Student: A tyrosine on one of the target's helices, offering both a ring and a hydroxyl, stands out in this site. The target is a gammaproteobacterial addiction module antidote protein: MGKTAEFKTSDYLQSEQDRAEYLKVALESNDDKLILLAMREIIDSMGGMSQLSQDTGLARESLYRTLSKKGNPRFDTLIKLLDYIGLEIDFIPKHKKAV

The starting minibinder is: EPEFSIDDIIDVIKERLGDDIDDDELREPLEKIISGPIDFNLVRNPERDDDDYYYFTMIYREDGKFKTATVKAKKVKQ

Backbone model:
Amino acid sequence: MGKTAEFKTSDYLQSEQDRAEYLKVALESNDDKLILLAMREIIDSMGGMSQLSQDTGLARESLYRTLSKKGNPRFDTLIKLLDYIGLEIDFIPKHKKAV
Amino acid sequence: EPEFSIDDIIDVIKERLGDDIDDDELREPLEKIISGPIDFNLVRNPERDDDDYYYFTMIYREDGKFKTATVKAKKVKQ
Repeated sequence: MGKTAEFKTSDYLQSEQDRAEYLKVALESNDDKLILLAMREIIDSMGGMSQLSQDTGLARESLYRTLSKKGNPRFDTLIKLLDYIGLEIDFIPKHKKAV
Repeated sequence: EPEFSIDDIIDVIKERLGDDIDDDELREPLEKIISGPIDFNLVRNPERDDDDYYYFTMIYREDGKFKTATVKAKKVKQ
């Protein structure tokens, strides 16, 4: 077992607001691998892939693959996952940030 | 509650990349952005690598807020 950084995400992902902040910051990185990691960590804080599979009807094996570092979730899957975790997409015009 | 430092970030980078990096340049940039104890995670970004550097994206929590940074490790040149 190799040494890895220990990030206690459960301490920081207990509310929908904390989960939203975490995912927002991950999205701002423009790194799809960080975004996938953040989604997986949020789901782990909510009972993991087994609970997600039961609640959405999506196959557990497919969810592990979709949320892996090599995953590329389809848009409809992403929308279902966001709805499950209590979040929705909000669009902010870049024009307001450019002044 | 575990709390991590810049030494822990450097240790993870060295564990993942081995002896192929010059780690002398890792500390100073991290000291400019990290002031105290943090929790963090690193994501490897091989598509961003160039001839001189390996790249990570870091997400971390400091002063009650989530933040991100790009961390680069210089390749050892022959």

How do they meet?

Tutor: That tyrosine, target Y12, touches binder D39, R61 and F66, while the binder's strands lie across target Y22, V25, L34 and L37. Every structure and outcome here is computed, with no binding measurements behind it.

Student: What happens in the opening round, with binder mutations N41→Q, K65→R and F66→L?

Tutor: The variant underperforms badly in silico, with no reliable pose. On the strands, N41 had hydrogen-bonded to target E41, K65 grazed target E21, and F66 covered target Y12, E21, Y22 and V25. Leucine may fill that patch poorly, but the mutations aren't separated.

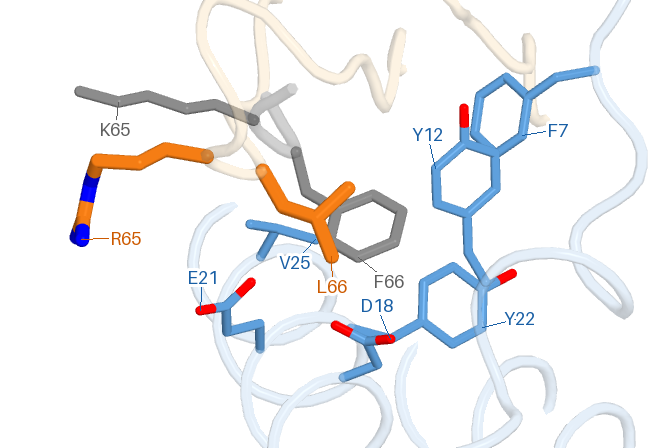
F66→L and K65→R near target Y12, E21 and Y22, with old side chains gray, new ones orange and target residues blue. Only one of the repeated predictions is pictured each time, with dashes for its possible hydrogen bonds; a bond that most other predictions lack is treated as absent in the text.

Student: And F4→Y, I59→T and R61→Y?

Tutor: They underperform in silico, leaving the pose uncertain. Loop residue F4 only brushed target F7. On the second strand, R61 touched target Y12 and I59 met target Y22, V25, A26 and L34, a greasy surface that probably suits polar threonine less.

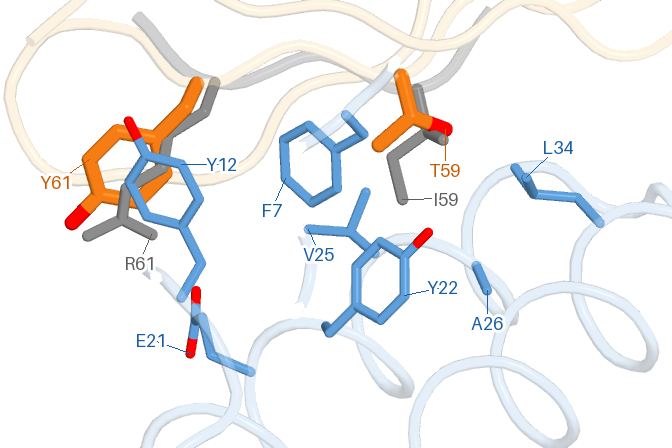
I59→T and R61→Y beside target Y12, Y22 and L34.

Student: What about F40→I, N41→T and R61→L?

Tutor: This set underperforms heavily in silico. No dependable pose shows what replaces first-strand F40 against target A5, or R61 against target Y12. Threonine may be too short for N41's hydrogen bond.

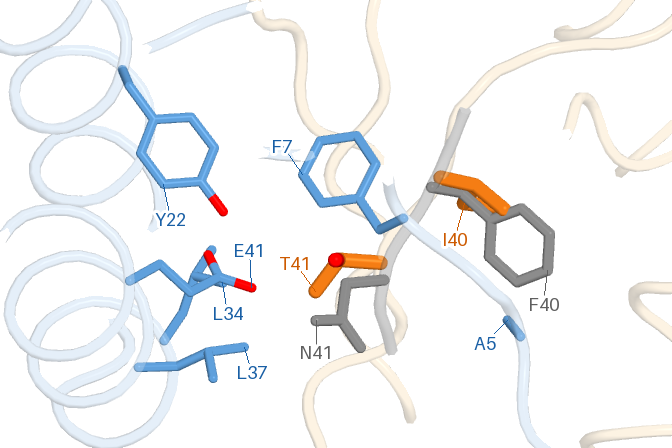
N41→T and F40→I near target A5 and E41, overlaid on the earlier pose.

Student: D50→T alone?

Tutor: It ties in silico and isn't kept. Neither residue holds a target contact from this loop, though F66 picks up target L13.

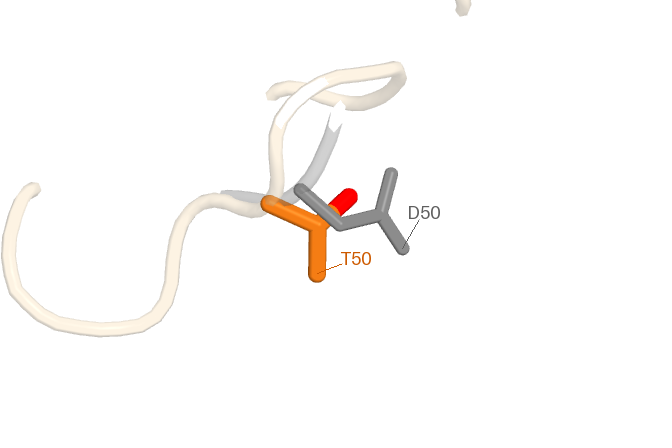
D50→T, with no target residue close enough to draw.

Student: How do F4→P, D39→P and T57→A fare?

Tutor: They outperform the start in silico, giving a new working design. P4 loses a faint contact. Loop residue P39 still meets target F7 and Y12, and second-strand A57 still meets target D31 and L34, but the hydrogen bonds to Y12 and D31 disappear. Those bonds seem dispensable, and proline may steady the loops, though no mutation earns individual credit.

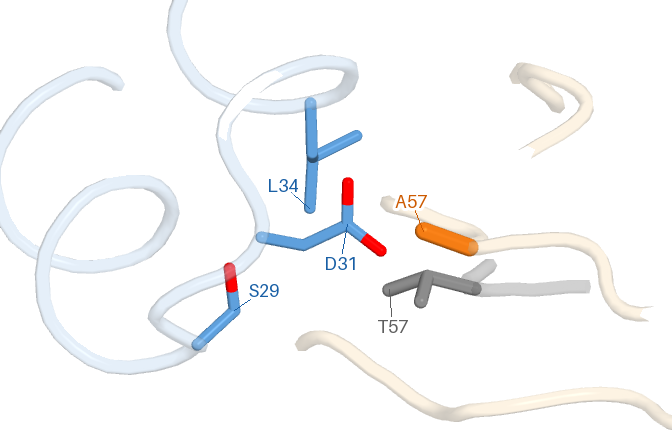
T57→A beside target S29, D31 and L34.

Student: Next, F40→Y, R61→W and T68→Y?

Tutor: In silico they underperform the working design by far, and no pose is convincing. Third-strand T68 had rested against target V25, S29 and L34. Enlarging it along with F40 and R61 may crowd the interface.

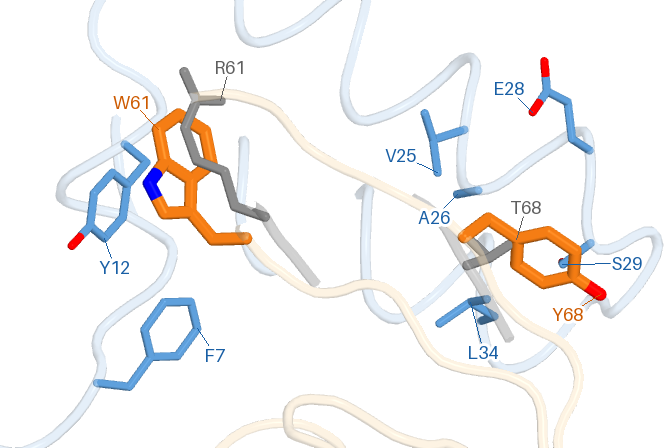
T68→Y and R61→W near target Y12, V25 and S29.

Student: P39→A, E47→Q and F66→I?

Tutor: These underperform sharply in silico, without a trustworthy pose. Glutamine removes a loop charge near target D32, which should ease repulsion, but the other mutations shrink side chains that contacted target Y12.

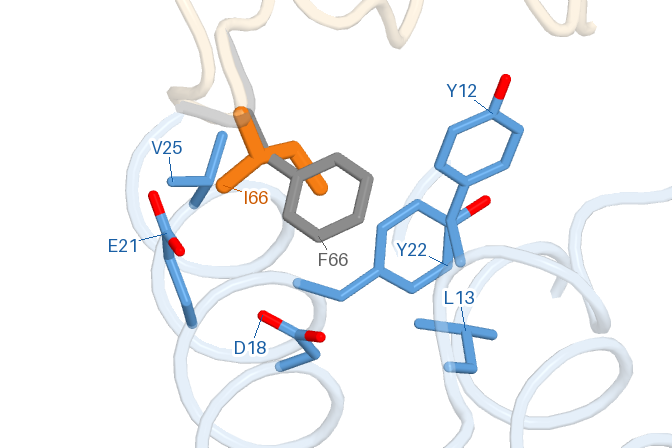
F66→I near target Y12, Y22 and V25, overlaid on the earlier pose.

Student: Does R16→E matter?

Tutor: It comes out level in silico and is dropped. This first-helix position has no lasting target contact with either charge. Elsewhere, N41 gains hydrogen bonds to target T9 and Y22, while F66 loses target D18.

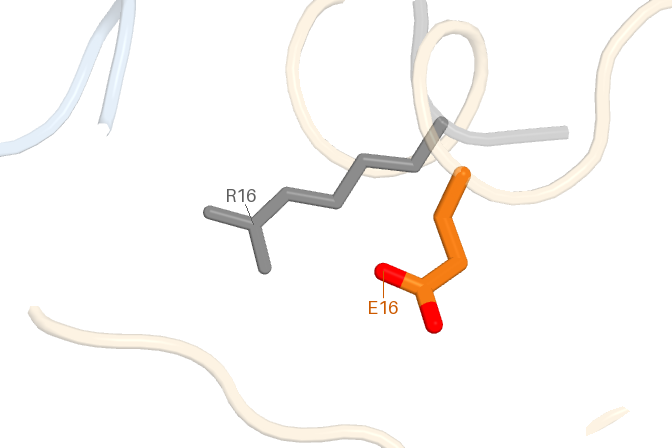
R16→E, with no target residue in drawing range.

Student: Take D8→W, N41→W and R61→V.

Tutor: The result underperforms severely in silico, and its placement is unclear. Helical D8 had touched target A5, and N41 target L37. Tryptophans may not fit there, and valine may fall short of target Y12.

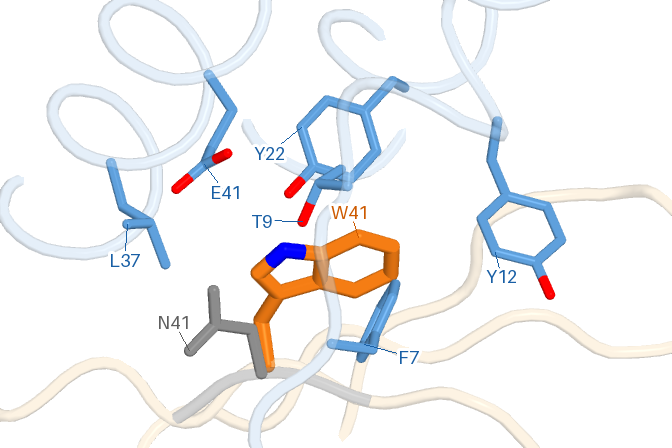
N41→W near target L37 and E41, overlaid on the earlier pose.

Student: And P39→F, R44→D and F66→N?

Tutor: They underperform by a wide margin in silico, with no credible pose. First-strand R44 only skimmed target K33. Phenylalanine adds bulk where P39 met target F7 and Y12, while asparagine probably cannot replace F66's broad nonpolar cover.

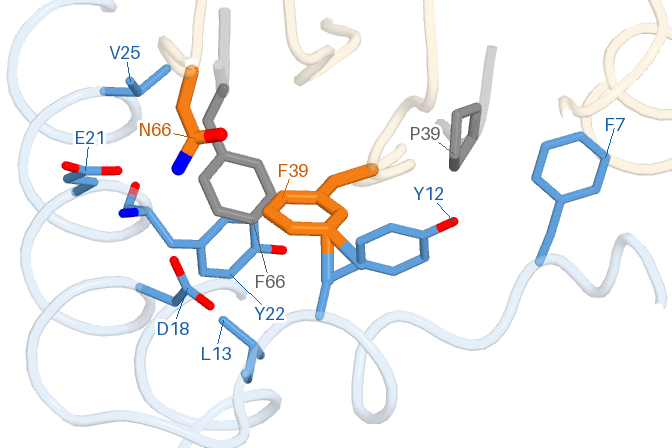
F66→N and P39→F near target F7, Y12 and Y22.

Student: What does I38→V do?

Tutor: It outperforms in silico and joins the working design. Neither side chain steadily touches the target from this loop. E47 no longer sits near like-charged target D32, and F66 loses target D18, but the contacts don't clearly explain the gain.

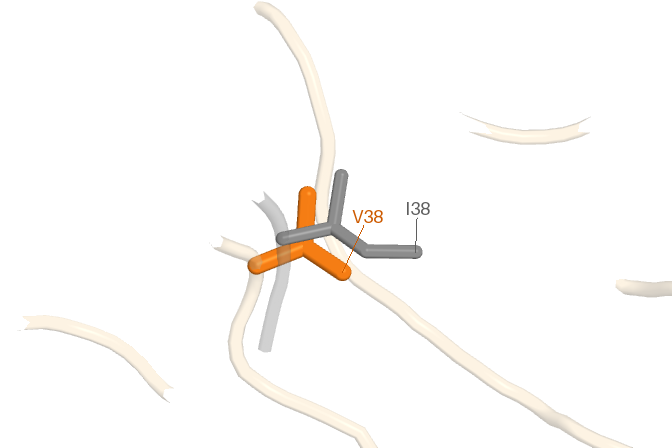
I38→V, with no target residue near enough to show.

Student: F40→L, R48→K and G64→V?

Tutor: That combination underperforms greatly in silico, and the pose becomes doubtful. F40 had packing and a backbone hydrogen bond with target F7, loop residue R48 formed a salt bridge with target D31, and loop residue G64 made no stable contact. Any of the three could be responsible.

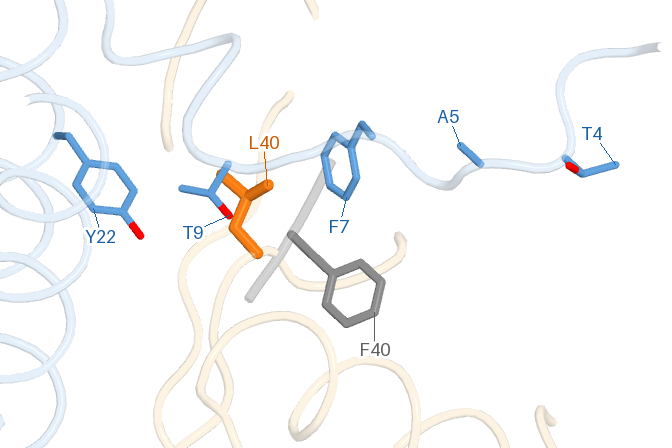
F40→L near target A5, F7 and Y22.

Student: And G64→A by itself?

Tutor: It underperforms in silico. Alanine also stays off the target, yet N41 loses its hydrogen bond to target E41, and E47 again approaches target D32. The loop may need backbone angles that glycine adopts most easily.

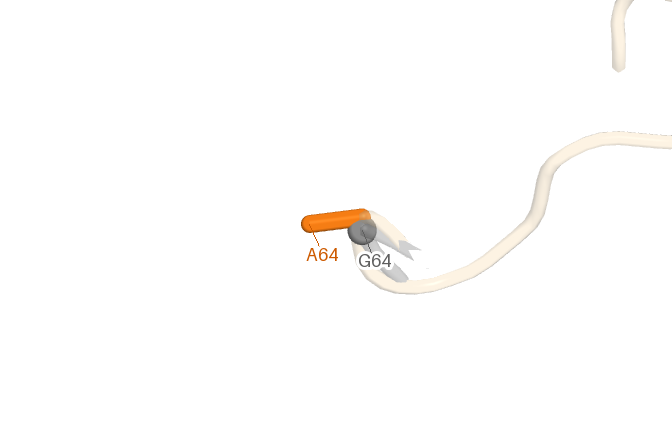
G64→A, with no target residue close enough to appear.

Student: How about P39→M, N41→R and G64→S?

Tutor: In silico, they underperform substantially. R41 turns the hydrogen bond with target E41 into a salt bridge, but M39 touches target F7 instead of P39's partners K8, T9 and Y12. Binder E3 loses its bond to target Y12, and the glycine is gone too. An attractive charge pair evidently isn't enough.

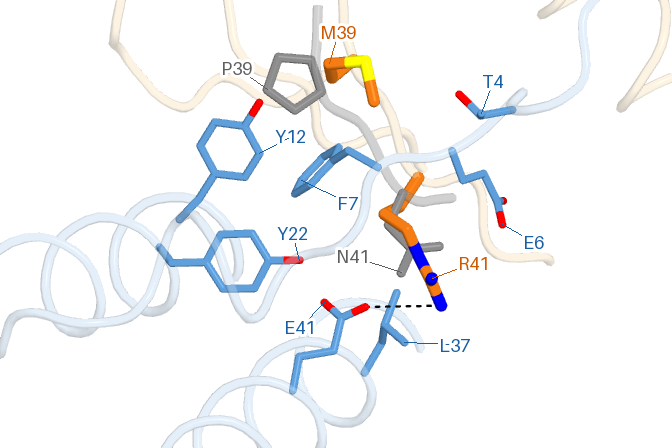
N41→R and P39→M near target F7, Y12 and E41.

Student: D8→G, P39→A and N45→H?

Tutor: This variant underperforms markedly in silico. G8 scarcely reaches target A5 and may loosen its helix. A39 keeps target Y12 but trades K8 and T9 for F7. In its loop, H45 retains N45's hydrogen bond to target D31 but not D32, and R48's salt bridge vanishes, suggesting a weakened polar network.

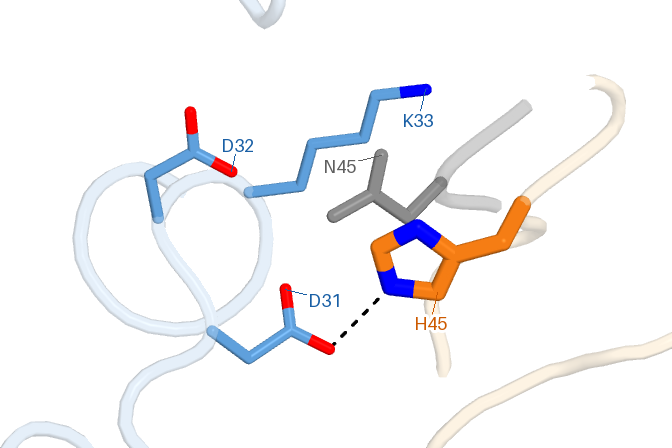
N45→H beside target D31, D32 and K33.

Student: P39→E, R44→E and I59→W?

Tutor: They underperform strongly in silico, and the binder shifts. E39 swaps packing for a hydrogen bond to target Y12, and E44 grazes target L37 instead of K33. W59 adds target V25 and A38 to Y22 and L34, but N41 loses target L37 and E41. The larger ring may push the binder out of place.

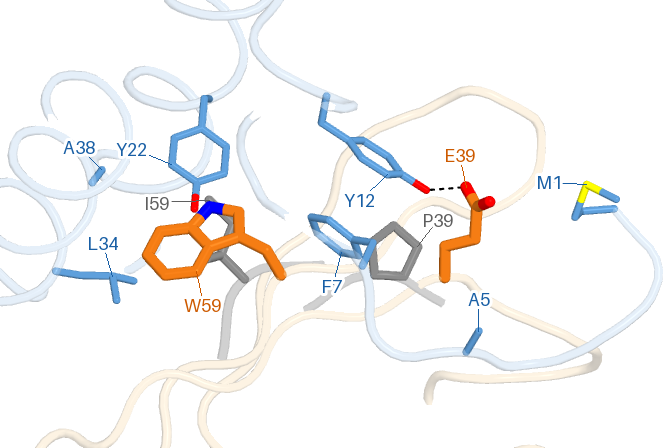
I59→W and P39→E near target Y12, Y22 and L34.

Student: What about R44→Q, E47→D and T68→H?

Tutor: Together they outperform the working design in silico and are kept. Q44 still just brushes target K33, while D47 sits near like-charged target D32. H68 keeps target V25 and S29, exchanging L34 for E28, and I59 regains target V25. Histidine may suit this partly polar edge, though its contribution isn't isolated.

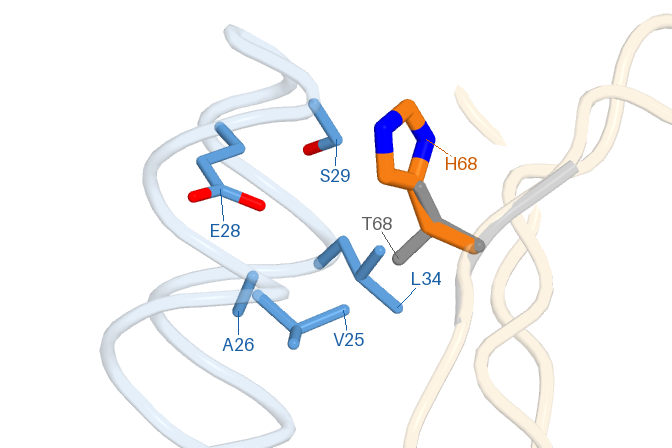
T68→H beside target V25, E28 and S29.

Student: Which design is best overall?

Tutor: That one, which far outperforms the start in silico and has a confidently predicted interface. It carries F4→P, I38→V, D39→P, R44→Q, E47→D, T57→A and T68→H: EPEPSIDDIIDVIKERLGDDIDDDELREPLEKIISGPVPFNLVQNPDRDDDDYYYFAMIYREDGKFKHATVKAKKVKQ

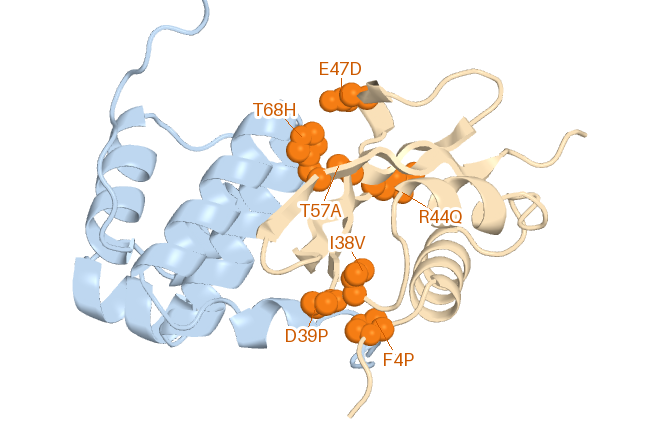
The final complex, with the target pale blue, the binder pale orange and side chains differing from the start as orange spheres.

Student: So what does this target want?

Tutor: The predictions favor a nonpolar centre: aromatic F66 over target Y12, Y22 and V25, branched I59 and V43 against target L34, and small A57 beside them. They favor compact P39 against target Y12, with F40 next to the target's N-terminal loop.

Around the rim, they favor polar partners: N41 for target E41, N45 and R48 for the acidic loop at target D31, R61 for target E21 and Y12, and H68 near target E28. Away from the interface, they prefer V38 and G64.

They disfavor replacing that glycine, and combinations that shrink F66, replace R61 or put tryptophan at binder positions 41 or 59. Those mutations came in groups, so the individual warnings remain inferences.